Designing a nanobody against an AlpA family phage regulatory protein

The target is an AlpA family phage regulatory protein from Pseudomonadota, possibly a single domain of it: MPSAYQSTKDLCERFRCSSRTLFRRMRRADNPFPAPAIAHAGSFNLWDADEVSAWETHERERSRNALTSFPAAASLGGQP

The starting nanobody, numbered sequentially along its chain, is: QVQLVESGGGVVQAGGSLRLSCAASGSGFIVVVIAWYRQAPGNVRRLVAAINLDDGSTNYEDSVRGRFTISRDNAENTVSLQMNSLKPEDTAIYYCNVIVRPLSTGLYVESWGQGTQVTVSS

Backbone model:
């Protein structure tokens, strides 16, 4: 299958977030957002759609695991 | 589907010039970026030059800056790479690469040409 790509604008619309949030996600230690696959011709960045979807799948699993486990910070006596 | 036709490759002596051309054909899309990549034997394909058709900005690999010029031709969706002061290390297969946005979808799609050999003899 040929690769398909999303721009920064496409991703901001897809995830309902700012570009600053996308770049911040790229710097996370836990499940970082992927780097652009194509980053030439000025500020035009393109992300591989399959890599983004894989990130999204892992991010959902991370969130689901947090809801079904008892992280140490969440068990501190009524702190929500 | 986009179809790419590359032309202009061949054999040239060091210090010579070549002009590569890439024409994108087909319908149902907008061409947004045209780029040239090259691949020497045993190496990965690397960017040489790119042009953004929306704002006209260009980008060049450092080793070709000042010698190669990417430009938009008058023909629709046609781009040329003027390669001057050629060196033996420029010997490679040169591939046209286009990024298009199909009118029917919201995703960008990359397409590659068949490649054209450039050989620079010393």
């Amino acid at each position: 299958m040929p690769s398909a790509y999303q721009s920064t604008k496409d991703l901001c619309e897809r995830f309902r977030c700012s570009s600053r949030t996308l770049f911040r996600r790229m710097r996370r230690a836990d499940n970082p957002f992927p780097a652009p696959a194509i980053a030439h011709a000025g500020s035009f960045n393109l992300w591989d759609a399959d890599e983004v979807s894989a990130w999204e799948t892992h991010e959902r699993e991370r969130s689901r695991n947090a809801l079904t486990s008892f992280p140490a910070a969440a068990s501190l006596g009524g702190q929500p | 589907q986009v179809q790419l036709v590359e032309s202009g490759g061949g054999v040239v002596q060091a210090g010579g010039s070549l002009r590569l051309s890439c024409a994108a054909s087909g319908s149902g899309f907008i061409v947004v970026v045209i780029a040239w990549y090259r691949q020497a034997p045993g190496n990965v394909r690397r960017l040489v030059a790119a042009i953004n058709l929306d704002d006209g900005s260009t980008n060049y690999e450092d080793s070709v800056r000042g010698r190669f010029t990417i430009s938009r031709d008058n023909a629709e969706n046609t781009v040329s790479l003027q390669m001057n002061s050629l060196k033996p290390e420029d010997t490679a297969i040169y591939y046209c690469n286009v990024i298009v946005r199909p009118l029917s979808t919201g995703l960008y799609v990359e397409s590659w040409g068949q490649g054209t050999q450039v050989t620079v003899s010393s």

Every structure and effect on binding here is a computed best guess, and none has been measured.

The first trial introduces A35I+R101Q, and what you get is a large predicted decline in binding. Originally, the binder's framework-adjacent CDR1 residue A35 just grazes target H40, while R101 in CDR3 forms a salt bridge with target D10. The variant cannot be placed reliably on the target. Glutamine has no charge to offer D10, and isoleucine needs more room than alanine, so either could be responsible. The starting design remains the current lead.

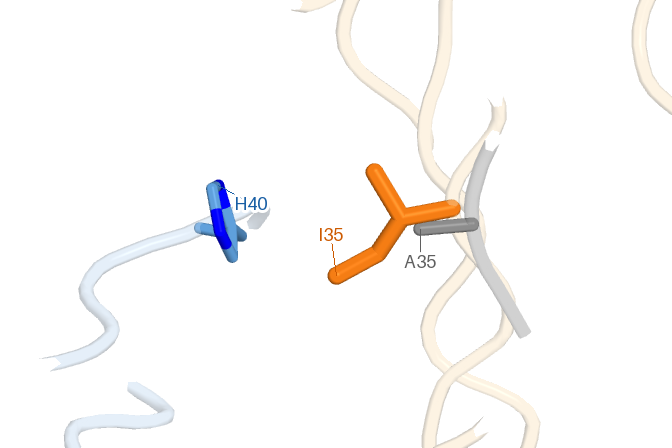
A35I beside target H40, with the old side chain gray, the new one orange and target residues blue. These views use one predicted model apiece and draw its polar contacts as dashes; the text goes by what most predictions agree on, which may be fewer bonds.

Modelling G106L+L107F, both in CDR3, suggests essentially unchanged binding. Binder position 106 only brushes target D10, whether it is glycine or leucine. F107 keeps the leucine's contacts with target A4 and Q6 and also reaches A49. This stretch seems to tolerate extra bulk without profiting from it, and neither replacement is kept.

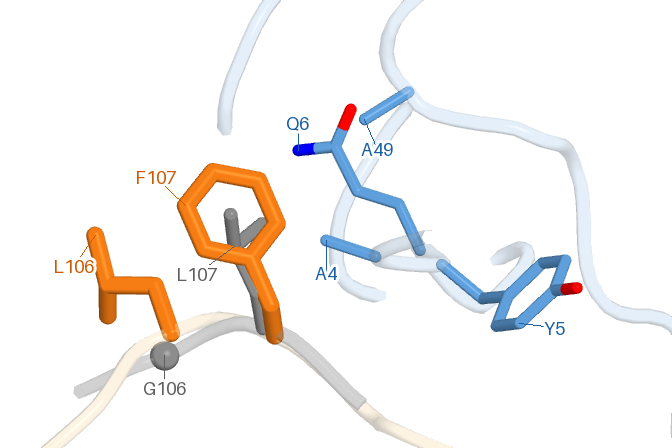
L107F and G106L with target A4, Y5, Q6 and A49.

With G106K+E110W, the predicted affinity falls sharply. In the current lead, G106 lies at the fringe of target D10, and E110 in CDR3 both hydrogen-bonds to target Y5 and rests against it. Lysine might seem a natural partner for D10, but the variant has no dependable bound structure in which to look for that pairing. This trial cannot apportion the loss, and both replacements are dropped.

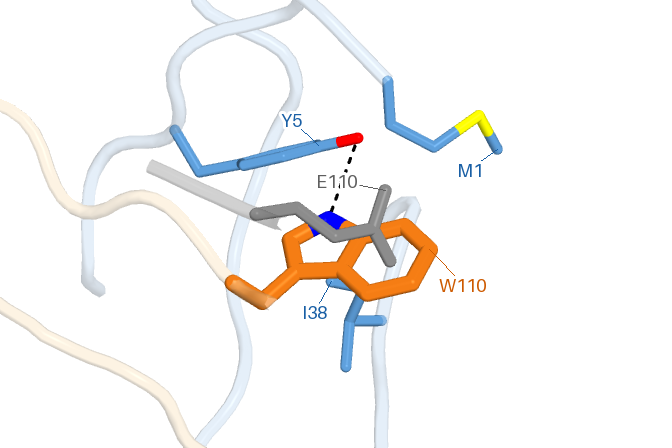
E110W with target M1, Y5 and I38.

V109Y compared with the current lead is predicted to be stronger. The valine, in CDR3, hardly reaches target S3, whereas the tyrosine lies against target A4. Over in CDR2, binder N59 also gains contact with target A41. A broad aromatic side chain plausibly covers the target's N-terminal segment better than a short branched one. This design becomes the current lead.

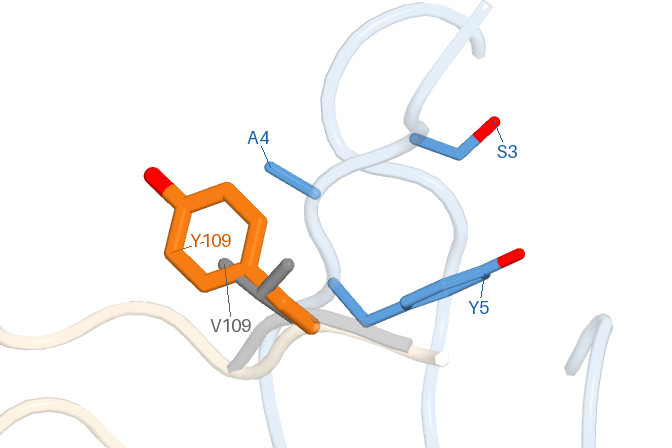
V109Y with target S3, A4 and Y5.

Introduce E110W alone, and the result is a steep drop in predicted binding. The glutamate hydrogen-bonds to target Y5, and with tryptophan no credible complex emerges. The indole ring may be too large here, or unable to reproduce that bond. This replacement could by itself account for the loss seen earlier with G106K, and it is discarded.

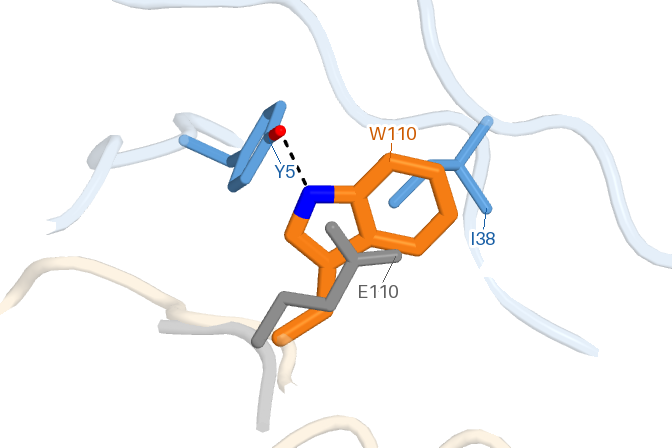
E110W with target Y5 and I38.

Modelling R101Y+Y108M suggests much poorer binding. Binder R101 supplies the salt bridge to target D10. Y108, also in CDR3, makes a backbone-to-backbone hydrogen bond with target Y5 and nestles against Y5, S7, F44 and L46. The variant's position on the target is uncertain, perhaps because two well-connected side chains change at once. The current lead stays.

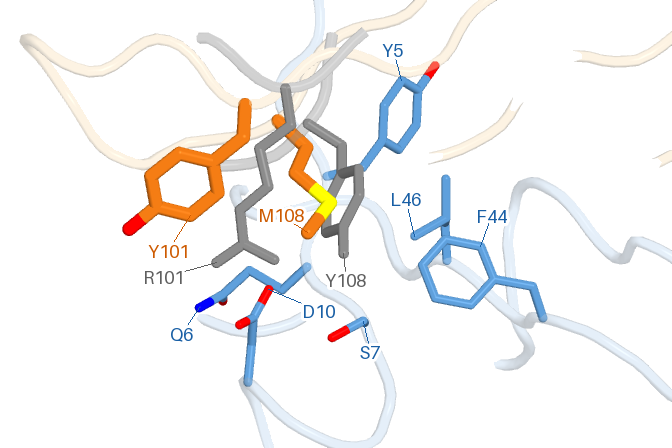
Y108M and R101Y with target Y5, Q6, S7, D10, F44 and L46.

With Y109L, the computed affinity falls. Leucine still meets target A4, as tyrosine does, and binder E110 even gains close contact with target Y5, so the contacts do not explain the loss. Tyrosine's flat ring or its hydroxyl may offer something that hydrophobicity alone does not. Y109 is retained.

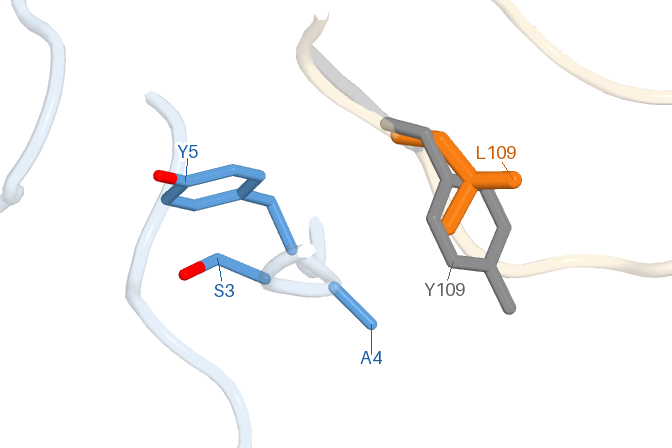
Y109L with target S3, A4 and Y5.

A50G+Y108E is predicted to be far weaker than the current lead, and yields no trustworthy binding arrangement. Glycine removes the methyl group with which A50, in CDR2, touches target H40. Glutamate puts a negative charge where binder Y108 lay among target Y5, S7, F44 and L46, a largely hydrophobic setting that probably suits it poorly. The two effects cannot be separated, and neither replacement is kept.

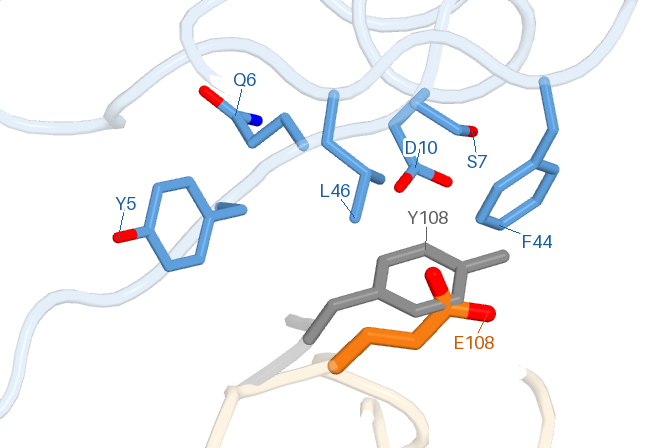
Y108E, laid onto the earlier design's pose, with target Y5, Q6, S7, D10, F44 and L46.

Introduce A35L+S57P, and predicted binding declines greatly. Binder position 35 loses its faint contact with target H40, while position 57 in CDR2 trades a glancing contact with target A41 for one with S43. Binder E110 gains contact with target Y5. These small shifts hardly explain so large a loss. Leucine may crowd the nanobody's own structure, or proline may distort CDR2. The pair is dropped.

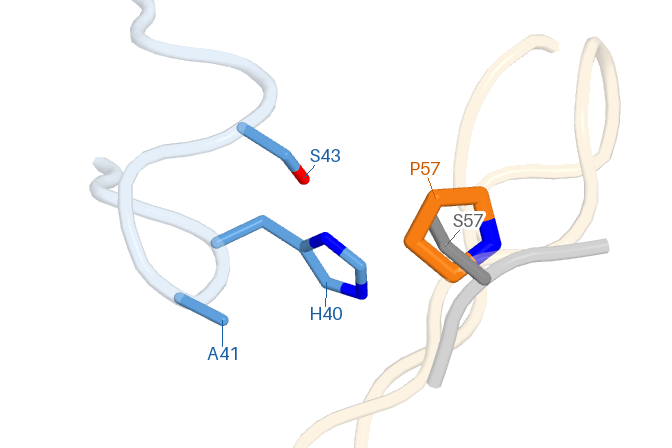
S57P with target H40, A41 and S43.

Modelling I30T+E110Q suggests better binding. Position 30, in CDR1, has no lasting contact with the target before or after. Q110 preserves the hydrogen bond to target Y5 and also rests against that residue, so the bond evidently needs no negative charge. The neutral amide may sit more comfortably there, though an indirect benefit from T30 is also possible. Both replacements enter the current lead, in which Y109 now spans target P2, S3 and A4.

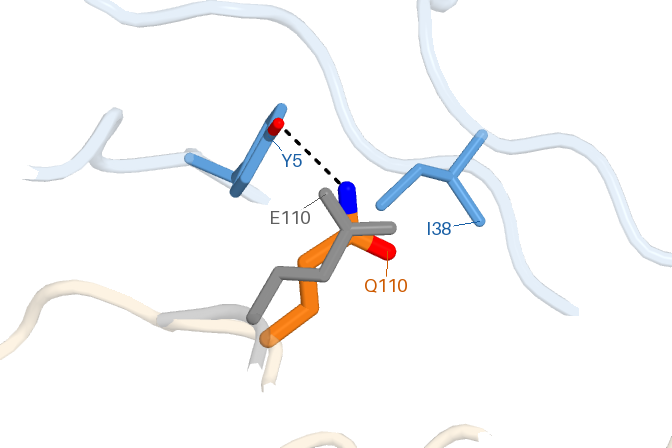
E110Q with target Y5 and I38.

With R101S+Y109F, the expected affinity falls. Binder S101 is short and uncharged, and it no longer engages target D10. F109 covers target P2, S3 and A4 just as tyrosine does. The missing salt bridge is the likelier cause, although a role for the tyrosine hydroxyl is not excluded. The current lead is unchanged.

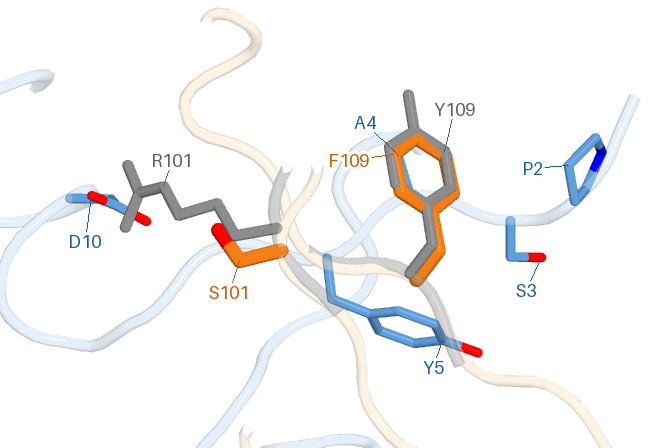
Y109F and R101S with target P2, S3, A4, Y5 and D10.

A50Q+R101Y against the current lead comes out weaker in the prediction. Binder Q50 keeps the alanine's contact with target H40 and adds a hydrogen bond to it. Y101, however, gives up the salt bridge to target D10 and finds no stable partner. Whatever the new bond is worth, the pair loses overall and is set aside.

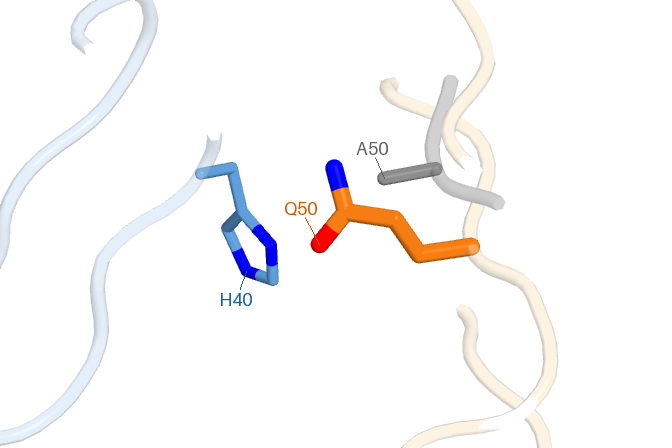
A50Q with target H40.

Introduce R101K+Y108M, and what you get is a predicted decline in binding. Binder K101 maintains the salt bridge with target D10. M108 keeps the backbone hydrogen bond and contact with target Y5 but lets go of S7, F44 and L46, while binder N52 comes to touch F44. Preserving the charge is not enough in this pair: lysine may be an imperfect substitute, or methionine may fit less well. Neither is carried forward.

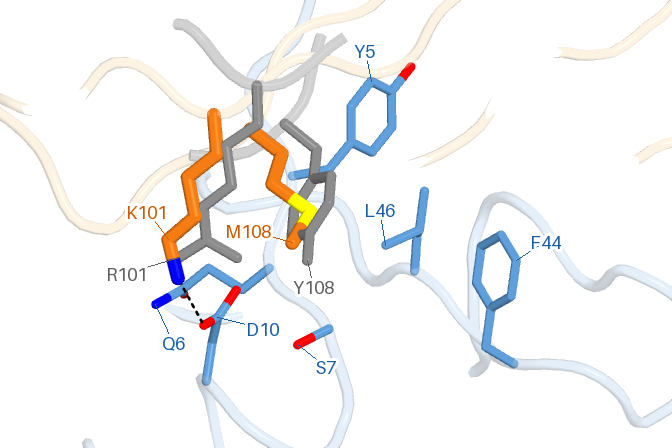
Y108M and R101K with target Y5, Q6, S7, D10, F44 and L46.

Modelling Y109V, a return to the starting residue, suggests poorer binding. Tyrosine reaches target P2, S3 and A4, but valine meets only A4. A contact gained between binder I99 and target I38 does not make up the difference. This single replacement supports the idea that the ring helps by covering the target's N-terminal segment, and Y109 stays.

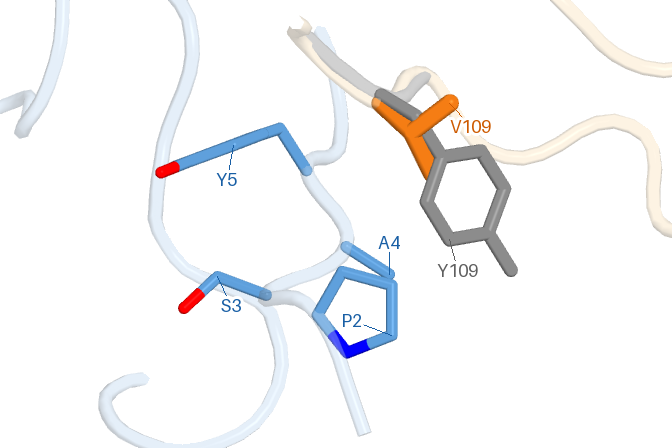
Y109V with target P2, S3, A4 and Y5.

With Y109I+Q110I, the predicted affinity plunges. Binder I109 surrenders the close fit against target P2, S3 and A4, and only skims S3 and Y5. I110 touches target Y5 and I38 but cannot make the side-chain hydrogen bond to Y5. Both changes probably weaken the hold on the same stretch of target, and both are rejected.

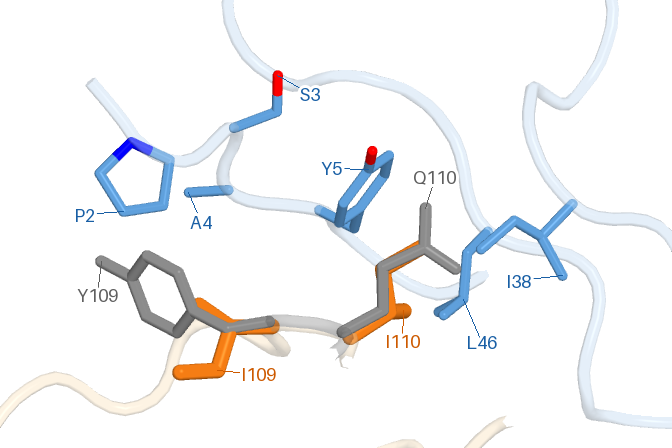
Q110I and Y109I with target P2, S3, A4, Y5, I38 and L46.

R101N+Q110M versus the current lead is predicted to be much weaker. Binder N101 loses touch with target D10. M110, like isoleucine before it, lies against target Y5 and I38 without the hydrogen bond. Two polar links disappear together, and the added hydrophobic contact apparently cannot compensate. The current lead stands.

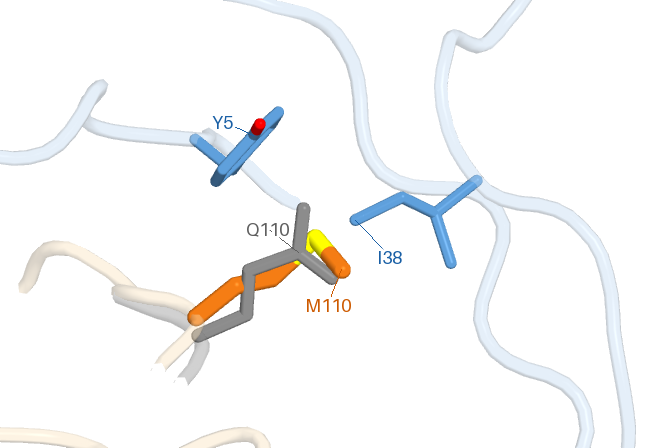
Q110M with target Y5 and I38.

Introduce N52L+Y108L, and predicted binding improves. N52, in CDR2, has no consistent target contact in the current lead, but leucine settles against target F44. Binder L108 retains the backbone hydrogen bond to target Y5 and the contacts with Y5 and S7, while relinquishing F44 and L46. Framework residue L47 also gains contact with target A41. L52 may take over the covering of F44, making a smaller residue at 108 acceptable, though neither replacement is tested alone. This becomes the current lead.

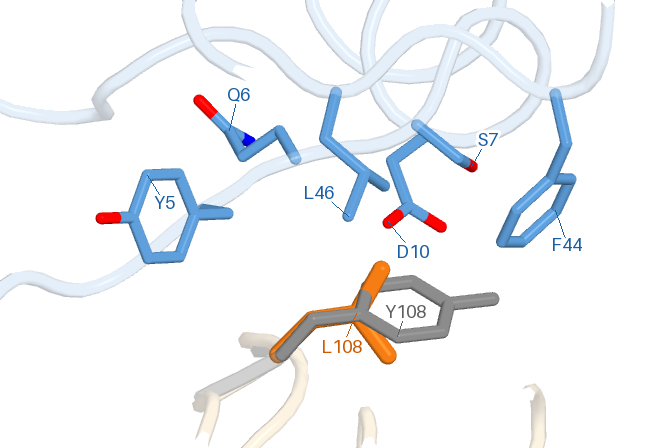
Y108L with target Y5, Q6, S7, D10, F44 and L46.

Modelling V33Q+Q110F suggests poorer binding. V33, in CDR1, touches target H40 and F44. Glutamine instead hydrogen-bonds to the backbone of target A41 and S43 and lies against G42 and F44. Binder F110 abandons target Y5 for I38, A41 and L46. Binder L47, L52 and N59 gain contacts with target G42 or S43, but L47 and A50 both lose H40, and L47 also loses A41. The new contacts seem a poor exchange for those with Y5 and H40, and the pair is dropped.

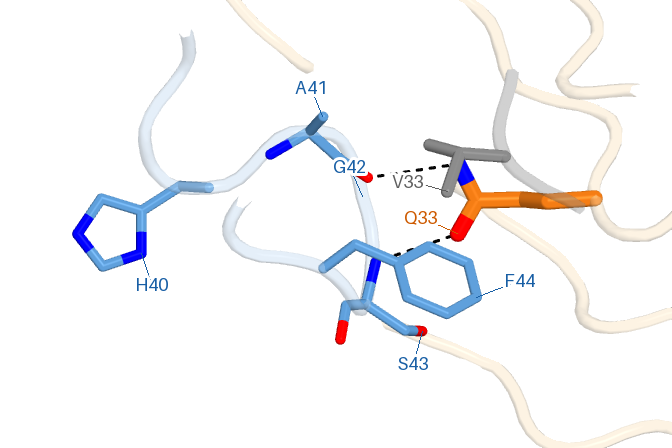
V33Q with target H40, A41, G42, S43 and F44.

The best design overall carries I30T+N52L+Y108L+V109Y+E110Q. It is predicted to bind far better than the starting nanobody, with moderate confidence in the modelled interface. Its sequence is: QVQLVESGGGVVQAGGSLRLSCAASGSGFTVVVIAWYRQAPGNVRRLVAAILLDDGSTNYEDSVRGRFTISRDNAENTVSLQMNSLKPEDTAIYYCNVIVRPLSTGLLYQSWGQGTQVTVSS

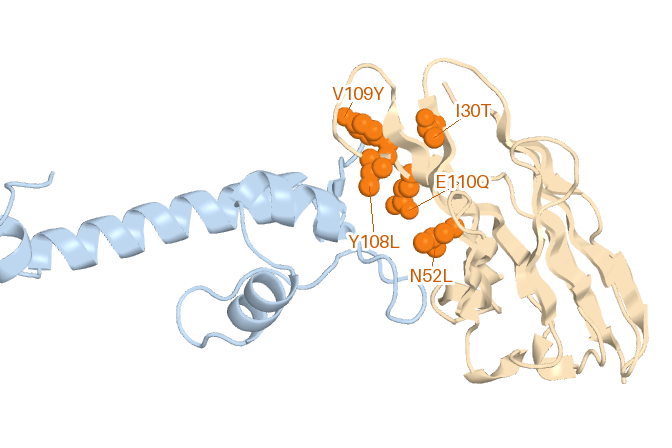
The whole final complex, with the target pale blue, the binder pale orange and side chains that differ from the start as orange spheres.

The predictions favor a binder whose CDR3 lies along the target's N-terminal segment and first strand. Binder position 108 pairs its backbone with target Y5, and suits tyrosine, or leucine when accompanied by L52. Tyrosine at 109 has the clearest support, outperforming both valine and leucine, while L107 covers target A4 and Q6. Position 110 does best with a polar side chain that hydrogen-bonds to target Y5, glutamine in the best design. Arginine at 101 is worth keeping opposite target D10, since every variant lacking it fares worse, though each also has a second replacement.

At the target's loop from H40 to F44, the predictions favor mostly modest hydrophobic side chains. Binder V33, L47 and A50 meet H40, and V32, V33 and L52 meet F44. Nearby, binder N59 hydrogen-bonds to target S43 and I99 touches target L46. The models argue against tryptophan at binder position 110 and small aliphatic residues at 109. Less certainly, because the evidence comes from pairs, they also disfavor other hydrophobic residues at 110, a negative charge at 108 and added bulk at 35.